Side chains at the interface of a minibinder and a CoA-binding protein

The target was a bacterial CoA-binding protein, or possibly one domain of it: MRTIAVVGLSDRPDRESHIVAAYLQRHGYRIVPVNPAVREVLGERSYPDLAAIPPEVAIDVVDVFRKPEFIPAVVDDAIARGARAVWMQLGLAHNAAAEKARAAGLAVVMDRCIKVEHARWAAAHPHGQP

The starting design was a minibinder of 83 residues: QRPTITTTIPVRGRRRRRPTREDAAREARELKPLLAPLPGVEVTFTLRRDANGDAVLEIRYSAATALPLILALARLRRRRRRR

Folding the sequences together gives this model.
């Protein structure tokens, strides 16, 4: 299963975090919402932080929609949970946190929309699997 | 078109030894055929050392191919392949 934890996922359909998460879900990704203010999004239970996600759920990518001041804590949690990548969405970057994640062996993407990049790849390769 | 993304894969050394360039080169040779079926994923492997002097495998790729690449690497690591 291809699992993406979406940190800062809003339950409002007009928010970018919601639009991106819905896109990923439509394309066969398991979405795990992480937002302490929300109990459920897109039919999935929301967790207050990455640590609260049941340990049997393997997290492949942590997709981040949080202000840069919160990114270091999200990265620490992603490392502790054994995630393989941290993806900071458009307009979001934190160089020191990125270096920490890279040093722990995680892939890091900053200042890119995972939906836009996936759509670009998928349009060029219609038979490709994430 | 856009700047490439870089990730560093830690390389496991052989028993009781720190990772060497040979260990990293072996990992690159084992990874390349597993990435080859991914359409449009073009990667560059670079052998370098981290701050502790350990050999690491550096992988560079485009942002557009990042998600399929990341997922492929995650699947490979979960197979618990011995090094």
């Amino acid at each position: 299963m291809r699992t993406i934890a979406v940190v800062g996922l809003s339950d409002r359909p007009d928010r970018e975090s919601h639009i991106v998460a819905a896109y990923l879900q439509r394309h066969g990704y398991r979405i795990v919402p992480v937002n302490p203010a929300v109990r459920e999004v897109l039919g999935e239970r929301s967790y207050p932080d990455l640590a609260a996600i049941p340990p049997e759920v393997a997290i492949d990518v942590v997709d981040v929609f949080r202000k840069p001041e919160f990114i270091p804590a999200v990265v620490d949690d992603a490392i502790a949970r054994g995630a393989r990548a941290v993806w900071m969405q458009l307009g979001l970057a934190h160089n020191a946190a990125a270096e920490k994640a890279r040093a722990a062996g995680l892939a890091v993407v900053m200042d890119r929309c995972i939906k836009v990049e996936h759509a670009r790849w998928a349009a060029a390769h219609p038979h490709g699997q994430p | 078109q856009r700047p490439t993304i870089t990730t560093t894969i830690p390389v496991r050394g052989r028993r009781r030894r720190r990772p060497t360039r040979e260990d990293a080169a072996r990992e690159a040779r084992e990874l390349k055929p597993l990435l080859a079926p991914l359409p449009g994923v073009e990667v560059t492997f670079t052998l370098r050392r981290d701050a502790n002097g350990d050999a690491v495998l550096e992988i560079r790729y485009s942002a557009a191919t990042a998600l399929p690449l990341i997922l492929a690497l995650a699947r490979l690591r979960r197979r618990r392949r011995r090094r």

The site combined a largely nonpolar patch, including target Y29, A85, W87, A107, I114 and W121, with charged target residues such as D60, R84, R112 and E117. The binder laid its second helix across this surface, with its first strand beside target A107 and a loop against target W121. All structures and outcomes here came from a prediction model, and no binding was measured. Each round mutated the parent sequence, meaning the best design up to that point.

Round 1 made A66->R, and the design ranked far lower. In the binder's second helix, A66 had rested against target W87, and with arginine the model could not place the binder reliably. A long, charged side chain probably fitted poorly where a methyl group had met an aromatic ring.

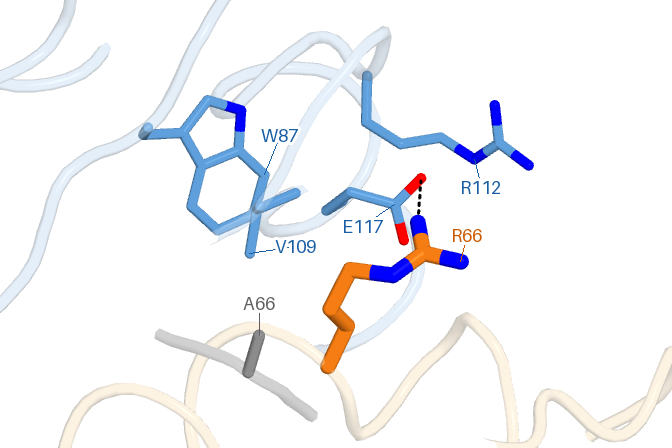
A66->R near target W87, V109, R112 and E117, with the old side chain in gray, the new one in orange and target residues in blue. Each close-up shows one of several predicted models, with close polar atoms joined by dashes; the description keeps to bonds found in a majority of the models.

In round 2, A74->L gave a much poorer predicted binder. Farther along the same helix, A74 had touched target R84. The variant had no dependable bound arrangement, so there were no new contacts to read, but a larger side chain may have disturbed how the helix sat.

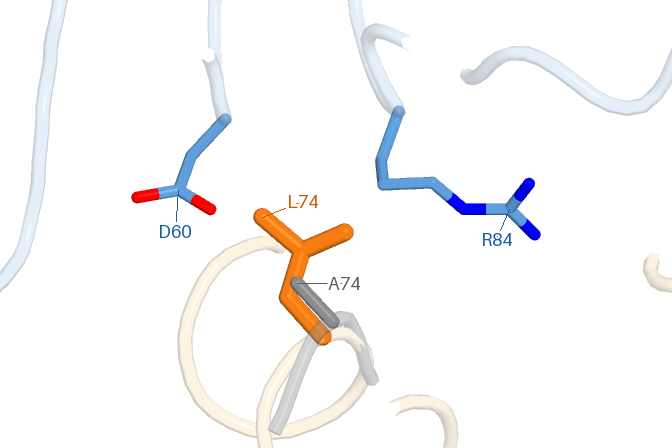
A74->L beside target D60 and R84.

Round 3 brought A64->K, which was expected to hurt greatly. This helical alanine had packed against target R120 while its backbone hydrogen-bonded to target E117. With lysine, the predicted complex became uncertain. Lysine can pair with glutamate, but here its length, or its charge near R120, may have counted for more.

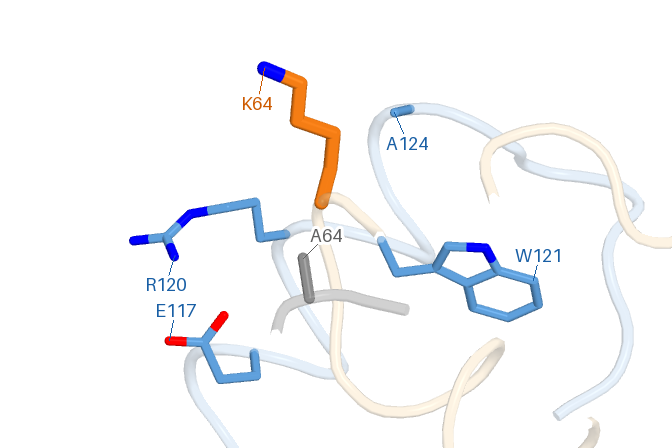
A64->K, laid onto the earlier design's pose, with target E117, R120, W121 and A124.

Round 4 combined I5->V with A74->L and ranked far below the parent sequence. I5, in the binder's first strand, had only grazed target V108 and V109, while A74 had met target R84. The model found no convincing placement. Since A74->L had done the same alone, the effect of I5->V could not be judged.

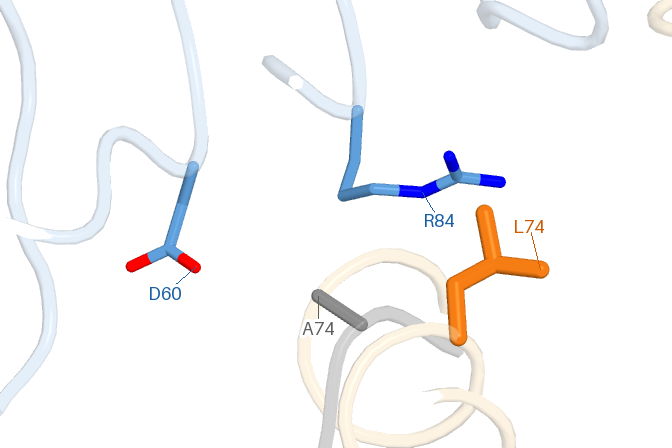
A74->L, laid onto the earlier design's pose, with target D60 and R84.

With T6->I in round 5, the ranking hardly moved. Both side chains only brushed target R102 from the first strand, so the added hydrophobic surface had little to cover. Binder I5 gained packing on target V109, while binder T7 lost a hydrogen bond to the backbone of target L106, and binder P10 and P39 lost some packing. The parent sequence was kept.

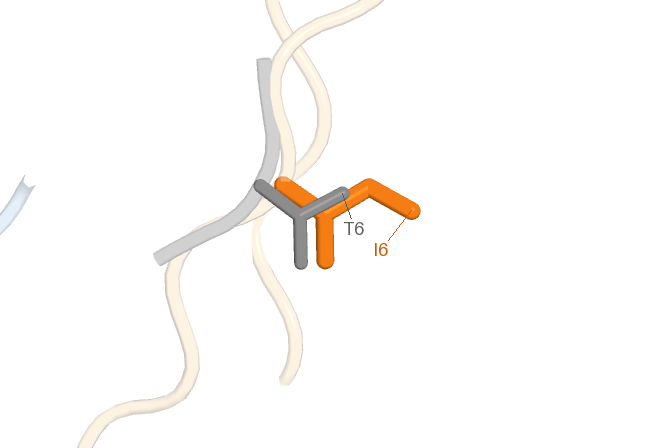
T6->I, with no target residue close enough to be drawn.

In round 6, I70->V made the design less likely to bind, by the model. From the second helix, isoleucine had reached both target A85 and A107, whereas valine, a carbon shorter, reached only A85. Binder T7 also lost its bond to target L106, and binder P39 its hydrogen bond and packing with target W121. The longer side chain seemed to fill space that helped seat the binder.

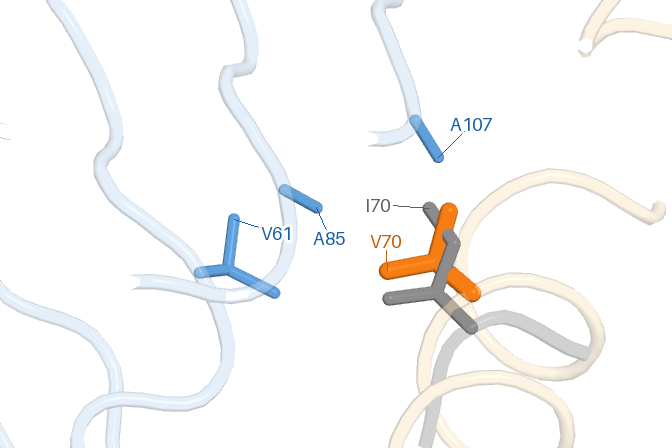
I70->V with target V61, A85 and A107.

Round 7 tested R78->Q, and the design ranked about level with the parent sequence, which stayed in place. Late in the second helix, R78 had formed a salt bridge with target D60, and glutamine made no lasting contact. Binder I5 again gained target V109, and binder T7 lost its bond to target L106. The salt bridge appeared dispensable, as charge pairs exposed to water often are.

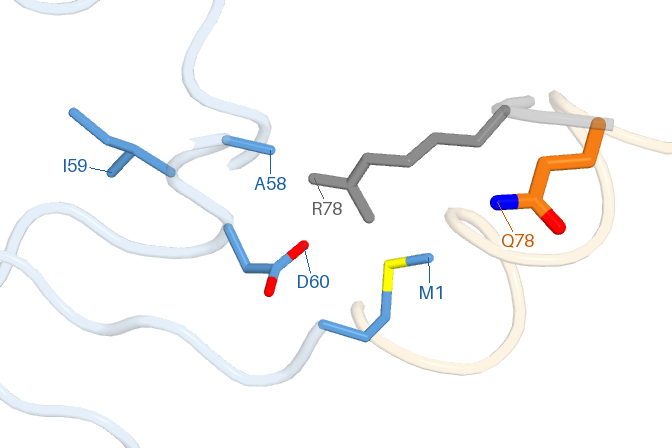
R78->Q with target M1, A58, I59 and D60.

The mutation in round 8, T8->N, ranked higher and gave the new parent sequence. In the first strand, T8 had lain at the edge of contact with target R102 and G105, and asparagine made no persistent contact, so the site itself did not explain the gain. The shifts at binder I5 and T7 seen in round 7 recurred, and binder L67 now also packed on target I4. An indirect adjustment of the fit was a possible cause.

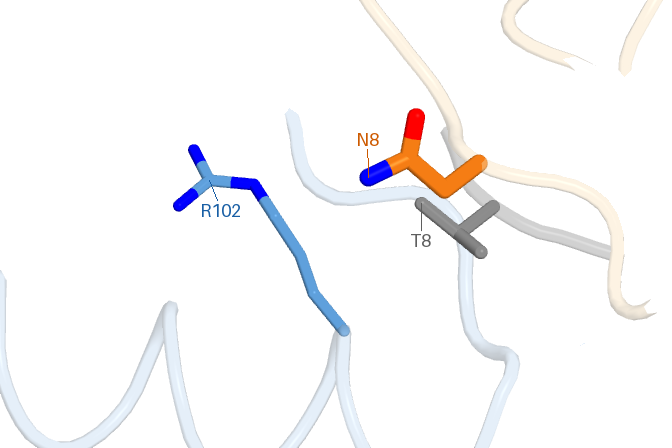
T8->N near target R102.

Round 9 introduced L67->V, and the result was a far poorer predicted binder. From the second helix, L67 had nestled among target I4, Y29 and I114. With valine, the model no longer settled on a complex. Valine is shorter and less comfortable in a helix, so it probably left this hydrophobic pocket underfilled.

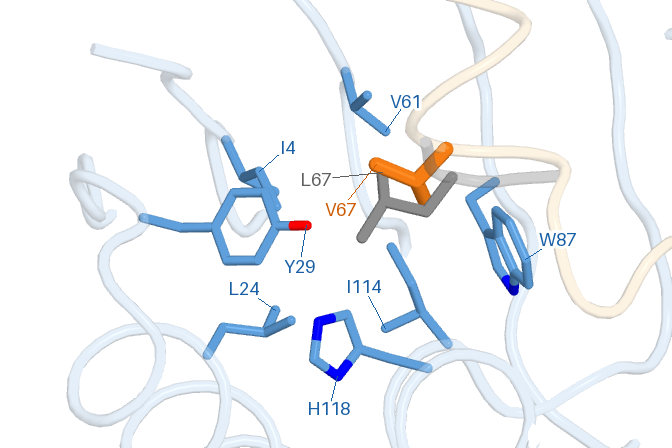
L67->V among target I4, L24, Y29, V61, W87, I114 and H118.

In round 10, A74->Q was expected to hurt. Glutamine kept the alanine's contact with target R84 and added packing and a hydrogen bond with target D60, but binder L67 lost target I4. A polar gain at the edge may have come at the expense of the fit in the hydrophobic pocket.

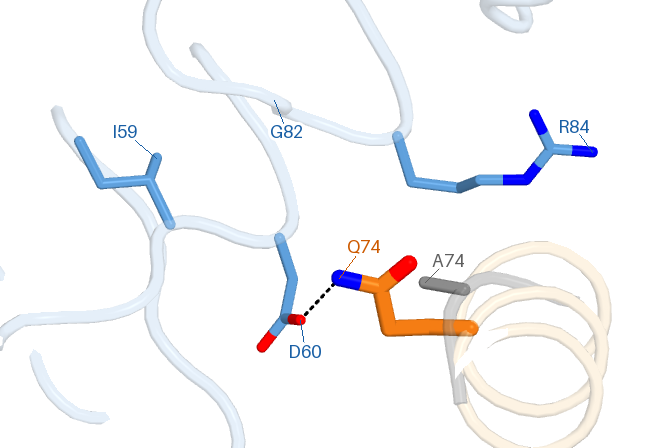
A74->Q with target I59, D60, G82 and R84.

Round 11 tried A74->F, which also ranked lower. Phenylalanine lay against target R84 just as alanine had, while target R112 exchanged a contact with binder P3 for one with binder A63. These contacts offered no clear cause. Every replacement tried at position 74 was larger than alanine and ranked lower, suggesting a preference for a small residue, although size alone did not explain why leucine fared worst.

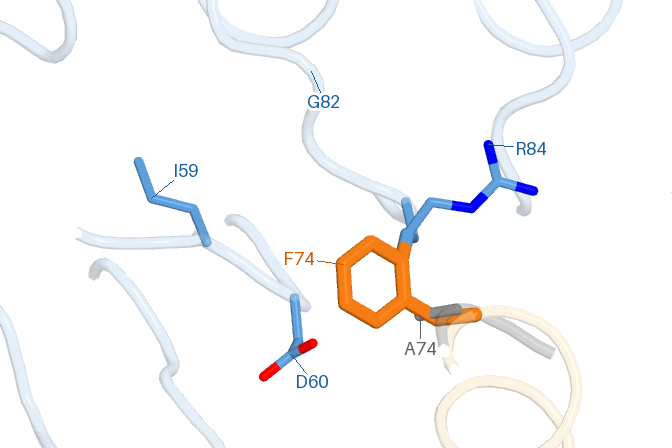
A74->F with target I59, D60, G82 and R84.

In round 12, A63->P produced a better predicted binder and was carried forward. In the parent sequence A63 had touched only target E117, whereas proline packed on target R112 as well. Proline is often well tolerated near the start of a helix, as here, and its ring may have both stiffened the backbone and covered more of these long target side chains.

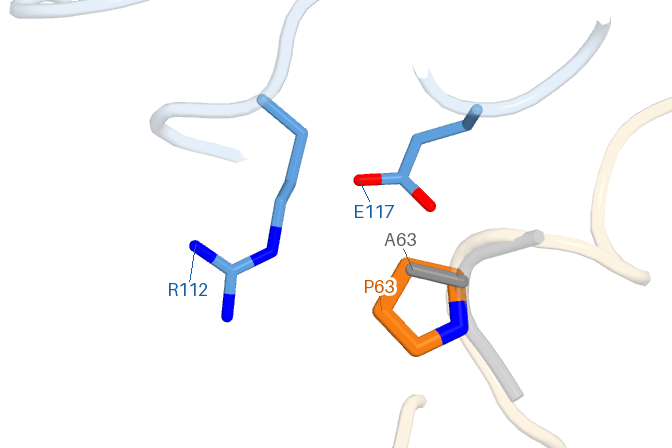
A63->P with target R112 and E117.

Round 13 paired G40->N with L71->M, and the design was more likely to bind, by the model. Both mutations entered the parent sequence. In the binder's loop, G40 had made no regular contact, whereas asparagine hydrogen-bonded to the backbone of target A124 and packed on target A124 and H125. In the second helix, the flexible methionine kept leucine's contacts with target R2, Y29 and D60 and also reached target I4. Binder V41 and A64 gained packing on target W121, and binder P10 on target G105. Neither mutation was tried alone, so the credit could not be divided.

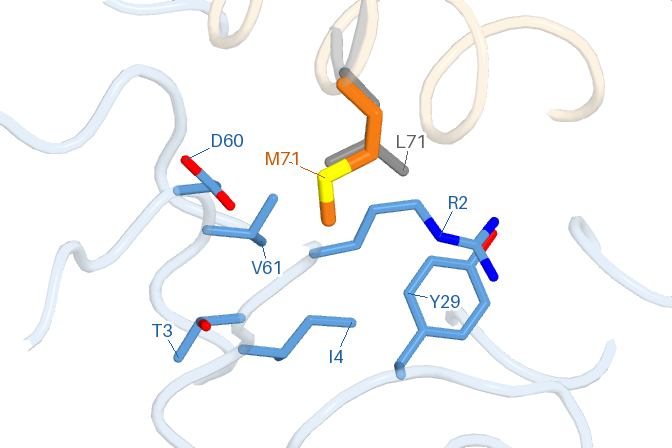
L71->M with target R2, T3, I4, Y29, D60 and V61.

Round 14 made I9->V and P68->L together, and the design ranked lower. In the first strand, I9 had skimmed target G105, and valine had no stable contact. In the second helix, leucine packed on target W121 as proline had, but binder A64 lost its contact with that ring. The leucine may have altered the fit around the tryptophan, though neither mutation was isolated.

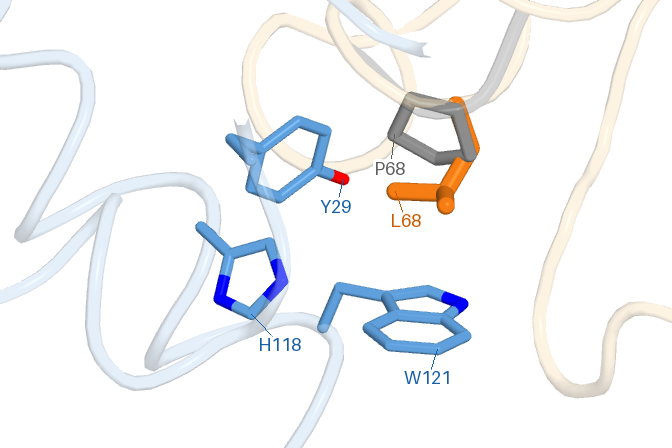
P68->L with target Y29, H118 and W121.

In round 15, A64->V with A66->G was expected to hurt badly. Binder A64 had bonded through its backbone to target E117 and touched target W121, while binder A66 had met target W87. The variant could not be positioned with confidence. Valine may have crowded one spot, or glycine may have emptied the other and loosened the helix. Together with rounds 1 and 3, this suggested that alanine suited both positions.

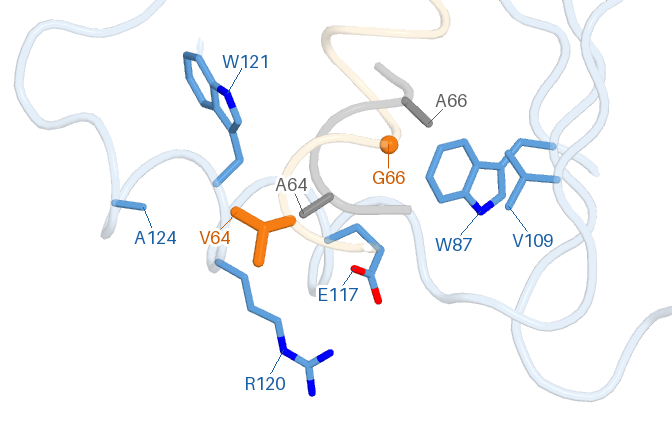
A64->V and A66->G with target W87, V109, E117, R120, W121 and A124.

Round 16 made T7->Y, which ranked much lower. In the first strand, threonine had packed on target A107, but tyrosine found no consistent partner. Binder I5 moved from target V109 to A107, binder Y61 hydrogen-bonded to the backbone of target V108, and binder L67 gained target H118. Binder P10 lost target G105, and binder A64 lost target W121. The large ring apparently could not take threonine's place, and the binder shifted.

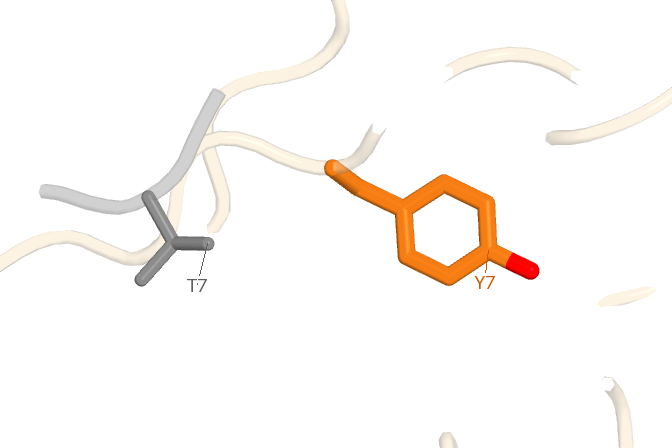
T7->Y, with the old binder laid onto the new pose and no target residue close enough to be drawn.

The best design overall came from round 13 and carried T8->N, G40->N, A63->P and L71->M. It ranked far higher than the starting design, and the model was confident of its interface. Its sequence was: QRPTITTNIPVRGRRRRRPTREDAAREARELKPLLAPLPNVEVTFTLRRDANGDAVLEIRYSPATALPLIMALARLRRRRRRR

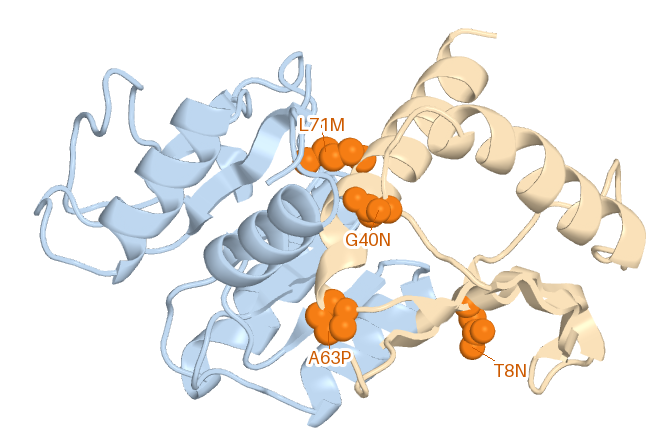
The whole final complex, with the target in pale blue, the binder in pale orange and side chains that differ from the start as orange spheres.

For this target, the predictions favored a closely fitted helix with hydrophobic side chains of sufficient reach: binder L67 among target I4, Y29 and I114, and binder I70 across target A85 and A107. Around these they favored alanine at binder positions 64, 66 and 74, and proline at 63 against target R112 and E117. Binder M71, reaching target I4, and N40, bonding to the backbone of target A124, were favored as a pair. Binder P39, V41 and P68 covered target W121, and the compact binder T7 met target A107, with N8 preferred beside it for reasons that remained unclear.

Binder position 6 and the salt bridge from binder R78 mattered little to the model. The changes it disfavored most clearly were shortening binder L67 or I70, putting a long positive side chain at 64 or 66, and adding bulk at 7 or 74, even when the larger residue at 74 made a new hydrogen bond.